Interviewer: The target is a response regulator from Flavobacterium: MSNKRTCFLIDDDEDDREIFSLALGSADNCCSCITVKNGLEALNFINENPDFLPDFIFIDLNMPYMTGKECLEAIKQIPRFANVPAIIYTTSSYTRDAEDARELGAAHFLVKPSSIGALTSALTLILAGTPAVYYLNTATV

The starting nanobody, numbered sequentially along its chain, is: QVQLQESGGGLVQAGGSLRLSCAASGSRFSLYDWTWYRQAPGKQREWVATMFSNGTINYASSVEGRFTLSRDNAKNTVYLQMNSLKPEDTAVYYCNLSNYDDDYWGQGTQVTVSS

The two are predicted to dock like this:
Amino acid sequence: MSNKRTCFLIDDDEDDREIFSLALGSADNCCSCITVKNGLEALNFINENPDFLPDFIFIDLNMPYMTGKECLEAIKQIPRFANVPAIIYTTSSYTRDAEDARELGAAHFLVKPSSIGALTSALTLILAGTPAVYYLNTATV
Amino acid sequence: QVQLQESGGGLVQAGGSLRLSCAASGSRFSLYDWTWYRQAPGKQREWVATMFSNGTINYASSVEGRFTLSRDNAKNTVYLQMNSLKPEDTAVYYCNLSNYDDDYWGQGTQVTVSS
């Protein structure tokens, strides 16, 4: 069995998808990333690939039409995804959105860091299973 | 060129049922995803359900078990059967037909659920 891990990124911003992929490669060069540009593409990909099971899911909250919260909720209804950690990865720091996502089953909430180095550090901790806390940005002030 | 016509909205008491229709002209549905959205006044548009071009269906958790998508290939029409309606389902319901290149919207149909 391969020990290669897969991250699934759902984000409508092309630049953010590129930055995430670069940071992930720096955090763990054996981890692959599958990206989709919206929640409906995510659901379609899951439906087309019944054996697909990523090790981590990253979801942007601010997507048009199908929001990240709607996407998270739909994905968590799929039984094989019940134990897959879902990380909210978003520019939004609004507390109501973060708590809504927690109630929907998100494992962590990460405001998109301002640098690729900070993102790489956050991904390294997530991939290692180190964080015990929901809010990953301790510099909230 | 795709033109969408929604119908079937109305006023219904809580616990009741309605069936919405979305008829498309000038297109083959096999190339497109069919999505229902809804929007209450002053609220963000909310995703309700999608039938993908490959025939698979996903529902929002707020409606799963109560709403059912189906289609009639001969009429190029998608239906949203809405059962066990709640006041929270009150909204204008919009049909959307989309693929990679195209994104078409209907005019909307009002659903009002009284308590």
């Amino acid at each position: 069995m391969s020990n290669k891990r897969t991250c699934f990124l759902i984000d409508d911003d092309e630049d953010d998808r590129e930055i995430f992929s670069l940071a992930l490669g720096s955090a763990d060069n054996c981890c692959s990333c599958i990206t989709v540009k919206n929640g409906l593409e995510a659901l379609n990909f899951i439906n087309e690939n019944p054996d697909f099971l990523p090790d981590f899911i990253f979801i942007d909250l601010n997507m048009p039409y199908m929001t990240g919260k709607e996407c998270l909720e739909a994905i968590k209804q799929i039984p094989r995804f019940a134990n897959v950690p879902a990380i909210i990865y978003t520019t939004s720091s609004y507390t109501r959105d973060a708590e809504d996502a927690r109630e929907l089953g998100a494992a962590h909430f990460l405001v998109k860091p301002s640098s690729i180095g900070a993102l790489t550090s956050a991904l390294t901790l997530i991939l290692a299973g180190t964080p015990a806390v929901y809010y990953l940005n301790t510099a909230t002030v | 060129q795709v033109q969408l016509q929604e119908s079937g909205g109305g006023l219904v008491q809580a616990g009741g049922s309605l069936r919405l229709s979305c008829a498309a002209s000038g297109s083959r549905f096999s190339l497109y995803d069919w999505t229902w959205y809804r929007q209450a006044p002053g609220k963000q548009r909310e995703w309700v359900a999608t039938m993908f071009s490959n025939g698979t269906i996903n529902y929002a958790s707020s409606v799963e078990g109560r709403f059912t998508l189906s289609r009639d290939n001969a009429k190029n029409t998608v239906y949203l059967q809405m059962n066990s309606l709640k006041p929270e389902d009150t909204a204008v319901y919009y049909c959307n037909l989309s693929n990679y290149d195209d994104d078409y919207w209907g005019q909307g149909t009002q659903v009002t659920v009284s308590s």

Designer: All structures and binding outcomes here are computed predictions, not laboratory measurements.

Interviewer: Do the binder mutations Thr50Phe and Asn54Glu together strengthen or weaken the predicted complex?

Designer: They weaken it greatly. Both lie in the CDR2 loop, where Thr50 rests against the target's Leu40 and Asn54 hydrogen-bonds to its Glu48. The mutant has no reliable pose. Phenylalanine may crowd Leu40, and glutamate may repel Glu48, but I can't separate their effects.

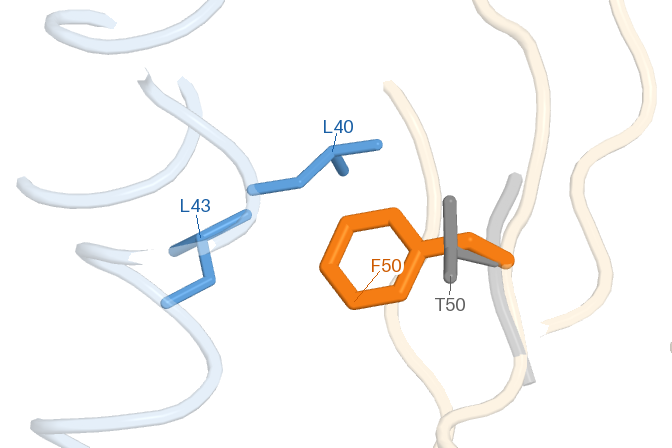
Thr50Phe overlaid on the earlier pose near Leu40 and Leu43, with the old side chain gray, the new one orange and target residues blue. These views use one predicted model apiece and draw its polar contacts as dashes; some don't hold up in repeat predictions, and the text doesn't count them.

Interviewer: Would Thr50Met with Tyr100Trp make a stronger or weaker candidate?

Designer: Much weaker, the prediction says. Methionine lengthens the side chain facing the target's Leu40, while tryptophan enlarges a CDR3 residue that only grazes its Lys37. No dependable pose emerges. Space at position 50 may be tight, though either mutation could be responsible.

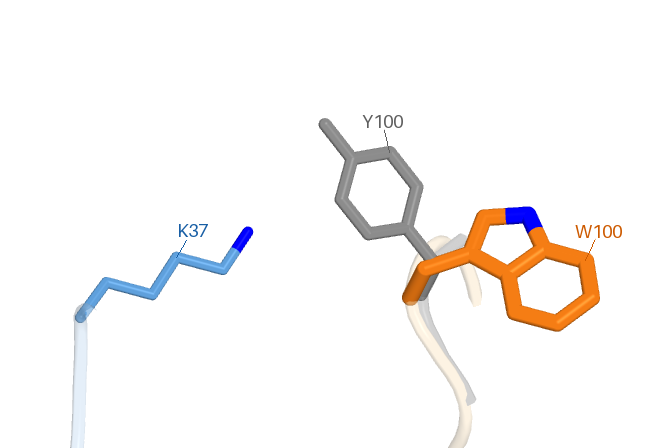
Tyr100Trp overlaid on the earlier pose, with the target's Lys37.

Interviewer: Say we engineer in Asn54Ser and Tyr100Ser. Gain, loss or no real change?

Designer: A large predicted gain, and this becomes the running best. Ser54 keeps the hydrogen bond to the target's Glu48 with a shorter side chain. Ser100 makes no lasting contact, and the binder's Thr56 loses its hydrogen bond to the target's Asn47. These contacts don't explain the gain, and neither serine can be credited alone.

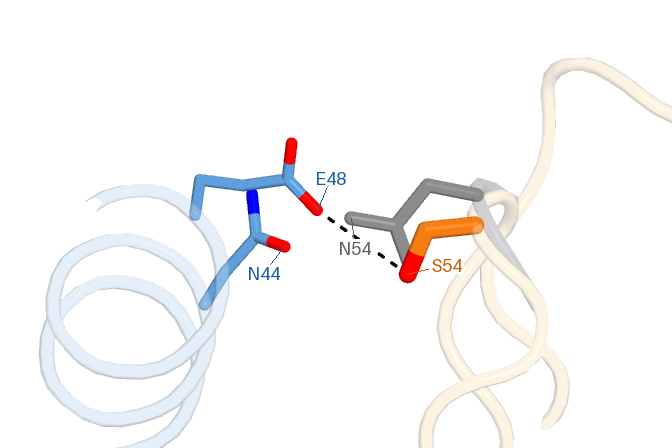
Asn54Ser with the target's Asn44 and Glu48.

Interviewer: Does predicted binding survive Asn58Glu intact?

Designer: No, it weakens sharply. Asn58, in CDR2, lies against the target's Leu43 and hydrogen-bonds to its Asn47. With glutamate, the binder's placement is uncertain. Plausibly, a longer, charged side chain that cannot donate a hydrogen bond fits poorly where a neutral amide sat.

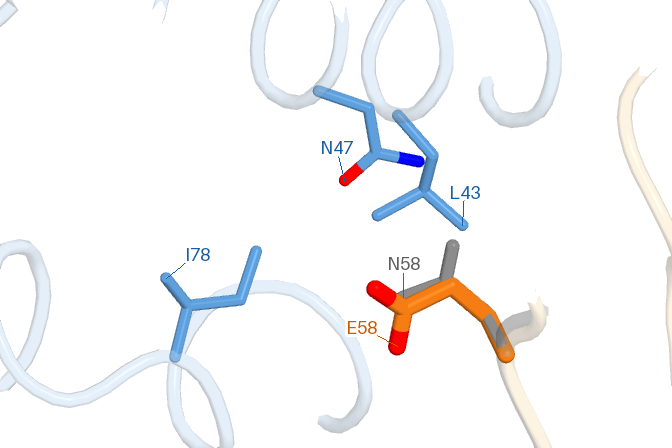
Asn58Glu overlaid on the earlier pose, with the target's Leu43, Asn47 and Ile78.

Interviewer: Is Thr50Ser with Tyr59Phe an upgrade over the running best?

Designer: No, it's a predicted downgrade. Without threonine's methyl group, Ser50 only brushes the target's Leu40, while Phe59 in CDR2 keeps the backbone hydrogen bond to its Gln77. Other contacts shift: the Thr56 bond to Asn47 returns, but the binder's Ser54 and Ser61 lose bonds to Glu48 and Gln77. I suspect looser packing at position 50, although the pair doesn't isolate it.

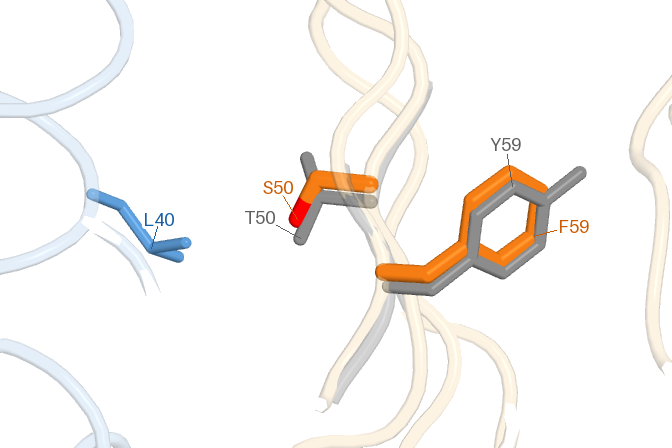
Tyr59Phe and Thr50Ser, with the target's Leu40.

Interviewer: Tell me if Phe52Tyr with Tyr59Phe compromises binding.

Designer: Yes, predicted binding is severely compromised. Phe52, in CDR2, nestles against the target's Leu40, Leu43 and Asn44, and tyrosine adds a polar hydroxyl to that ring. Position 59 loses a hydroxyl, though its hydrogen bond comes from the backbone. That points toward position 52, but there is no trustworthy pose to inspect.

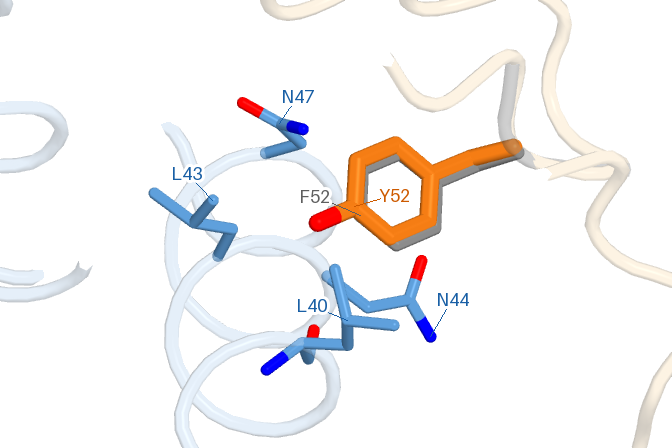
Phe52Tyr overlaid on the earlier pose, with the target's Leu40, Leu43, Asn44 and Asn47.

Interviewer: Does Phe52Met strengthen or weaken the complex?

Designer: It weakens the modelled complex greatly, leaving no settled pose. Methionine is hydrophobic too, so greasiness alone seems insufficient. The target's Leu40, Leu43 and Asn44 probably suit a flat, rigid ring better than a flexible chain.

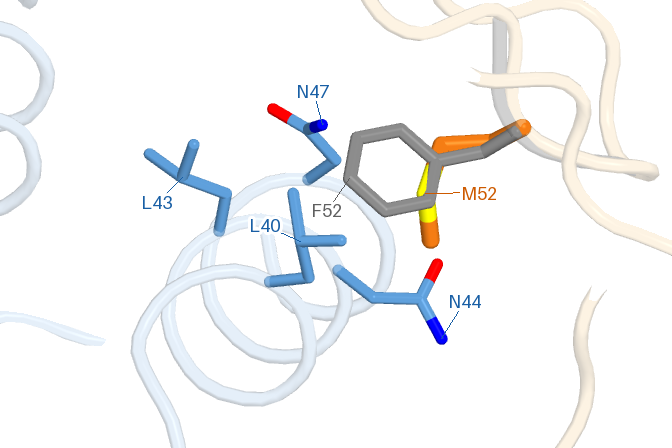
Phe52Met overlaid on the earlier pose, with the target's Leu40, Leu43, Asn44 and Asn47.

Interviewer: Would Tyr59Asn be a stronger or weaker candidate?

Designer: Neither; it's predicted to be about equivalent, so the running best stays. Asn59 keeps the backbone hydrogen bond to the target's Gln77, which needs no aromatic ring. Nearby, the binder's Ser61 trades its own backbone bond to Gln77 for a packing contact.

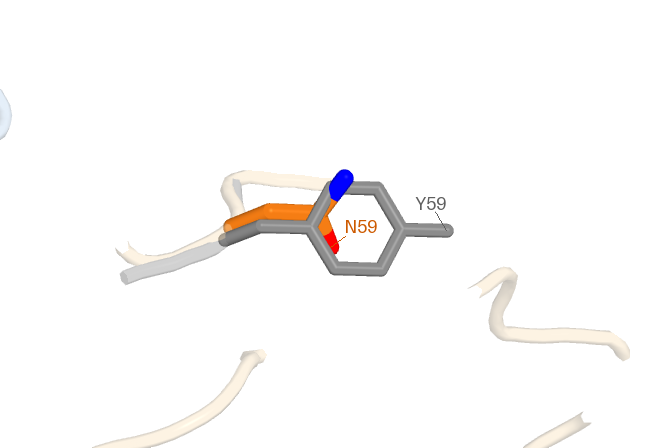
Tyr59Asn, with no target residue close enough to draw.

Interviewer: Say we introduce Thr35Val and Tyr59Lys. Gain, loss or no real change?

Designer: A large predicted loss, with no reliable pose. Thr35, in CDR1, only skims the target's Leu40, and valine swaps its hydroxyl for a methyl. Lysine adds a positive charge at position 59, which bonds to Gln77 through its backbone. Those contacts don't account for the loss or reveal which mutation causes it.

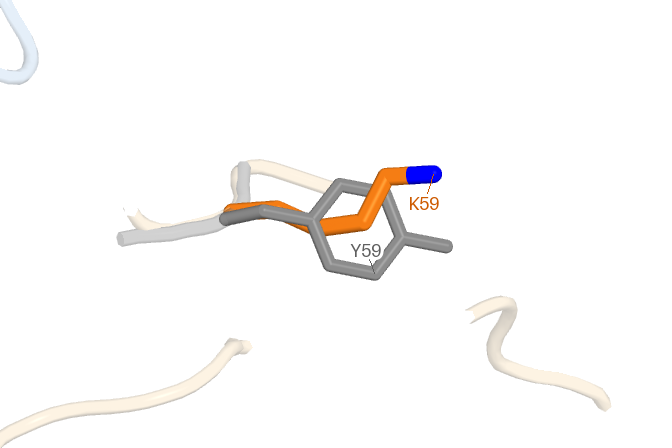
Tyr59Lys, with no target residue near enough to show.

Interviewer: Does binding survive Phe52Arg with Asn58Tyr intact?

Designer: No, it falls steeply in the prediction, and the pose becomes uncertain. Arginine brings charge to the target's hydrophobic Leu40 and Leu43, while tyrosine puts a bulky ring where a small amide bonded to its Asn47. Either could be enough.

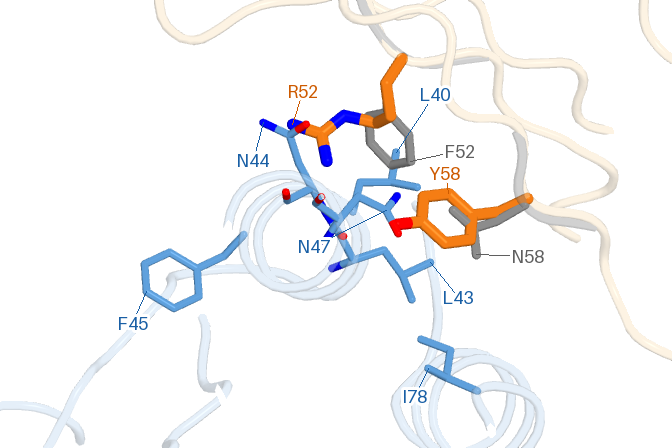
Phe52Arg and Asn58Tyr overlaid on the earlier pose, with the target's Leu40, Leu43, Asn44, Phe45, Asn47 and Ile78.

Interviewer: Is Tyr59Phe alone an upgrade over the running best?

Designer: No, it's a sideways move in predicted binding, and isn't kept. The backbone bond to the target's Gln77 persists, so the hydroxyl looks dispensable. That makes Thr50Ser and Phe52Tyr the likelier causes of the losses when each is paired with it.

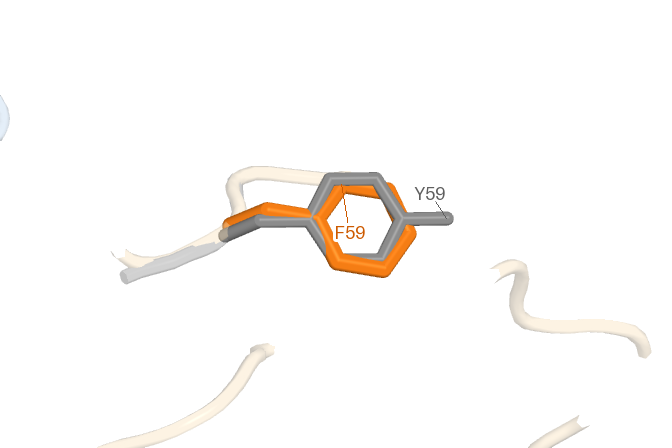
Tyr59Phe, with no target residue within drawing range.

Interviewer: Tell me if Ser54His compromises binding.

Designer: Yes, heavily, according to the prediction. Ser54 hydrogen-bonds to the target's Glu48. Histidine could in principle do the same, yet it gives no dependable pose. Since asparagine and serine both make this bond, the ring may simply be too bulky or wrongly angled.

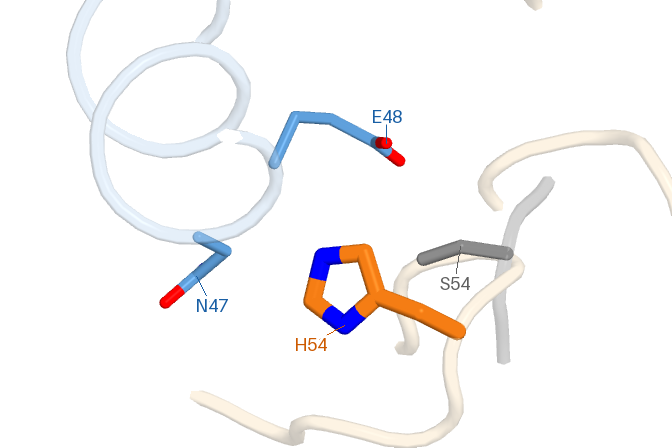
Ser54His with the target's Asn47 and Glu48.

Interviewer: Do Tyr59Leu and Asp103Ser strengthen or weaken the complex?

Designer: Neither, as modelled, so they aren't carried forward. Leu59 retains the backbone bond to the target's Gln77. Asp103, in CDR3, hydrogen-bonds to and leans on the target's Tyr65, whereas Ser103 makes no consistent contact. That interaction appears expendable.

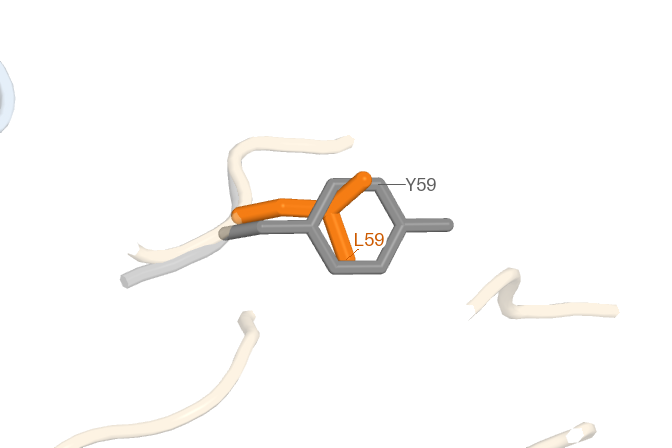
Tyr59Leu, with no target residue close enough to appear.

Interviewer: Would Asn58Leu be a stronger or weaker candidate?

Designer: Far weaker, the prediction suggests, with no convincing pose. Leucine is near asparagine in size and might seem a good neighbor for the target's Leu43, but its side chain cannot hydrogen-bond to Asn47. Taken with the glutamate result, this implies the position needs a compact, neutral polar group.

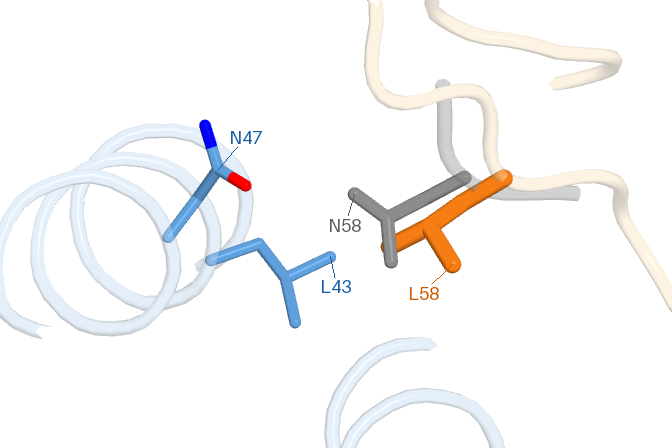
Asn58Leu with the target's Leu43 and Asn47.

Interviewer: Say we make Phe52Tyr by itself. Gain, loss or no real change?

Designer: A large predicted loss, again without a reliable pose, so the added hydroxyl alone is enough. Where phenylalanine meets the target's Leu40, Leu43 and Asn44, that hydroxyl may clash or be buried without a partner.

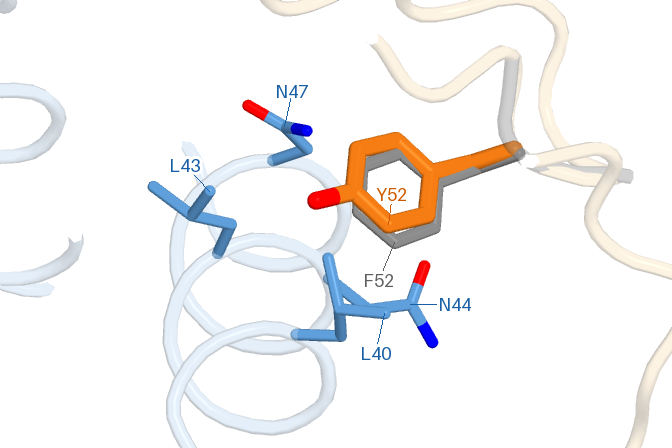
Phe52Tyr alone, overlaid on the earlier pose, with the target's Leu40, Leu43, Asn44 and Asn47.

Interviewer: Does binding survive Thr56Ser intact?

Designer: Yes, and it's predicted to improve, making this the running best. This CDR2 residue sits against the target's Asn47 both before and after losing its methyl, while the binder's Asp103 stops packing against Tyr65. A smaller side chain may settle more easily, but the contacts show no clear reason.

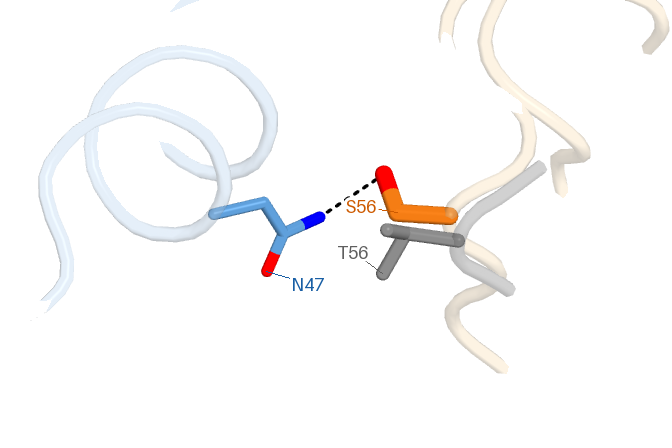
Thr56Ser with the target's Asn47.

Interviewer: Which design is best overall?

Designer: The one carrying Asn54Ser, Thr56Ser and Tyr100Ser. It has a confidently modelled interface and is predicted to bind far better than the start.

Its sequence is: QVQLQESGGGLVQAGGSLRLSCAASGSRFSLYDWTWYRQAPGKQREWVATMFSSGSINYASSVEGRFTLSRDNAKNTVYLQMNSLKPEDTAVYYCNLSNSDDDYWGQGTQVTVSS

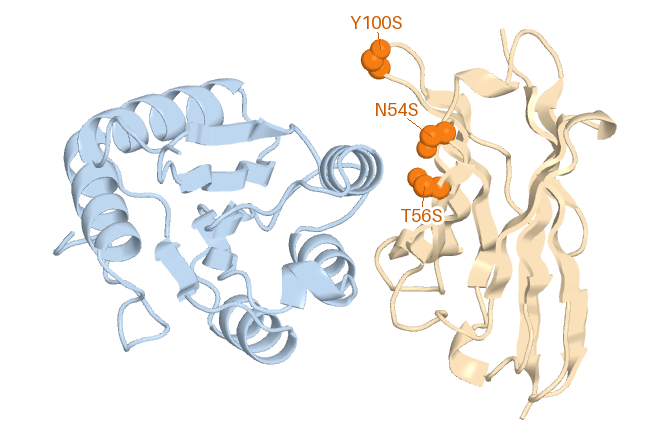
The final complex, with the target pale blue, the binder pale orange and side chains that differ from the start as orange spheres.

Interviewer: What does this target want from a binder?

Designer: The predictions favor a close fit from CDR2 and the neighboring framework. The target's Leu40 and Leu43 form a hydrophobic patch best met by phenylalanine at binder position 52, with threonine at 50 apparently the right size beside Leu40. Its Asn47 and Glu48 suit small, neutral polar residues: serine at 54 and 56, and asparagine at 58.

In the framework, Trp47 covers the target's Leu40, Leu43, Met66 and Ala74 and makes a backbone hydrogen bond to Glu70. The binder's Tyr37 meets Tyr65, and its Ser61 bonds to Glu73 and Gln77. These three are never mutated, so their importance is inferred from contacts alone. Position 59 works through its backbone and accepts tyrosine, phenylalanine, asparagine or leucine. CDR3 makes no steady contact in the final design, and serine at 100 is favored only as part of a pair.

The predictions argue against tyrosine or methionine at 52, histidine at 54, and glutamate or leucine at 58. On the less direct evidence of paired mutations, they also discourage resizing position 50 or adding charge at 52 or 54.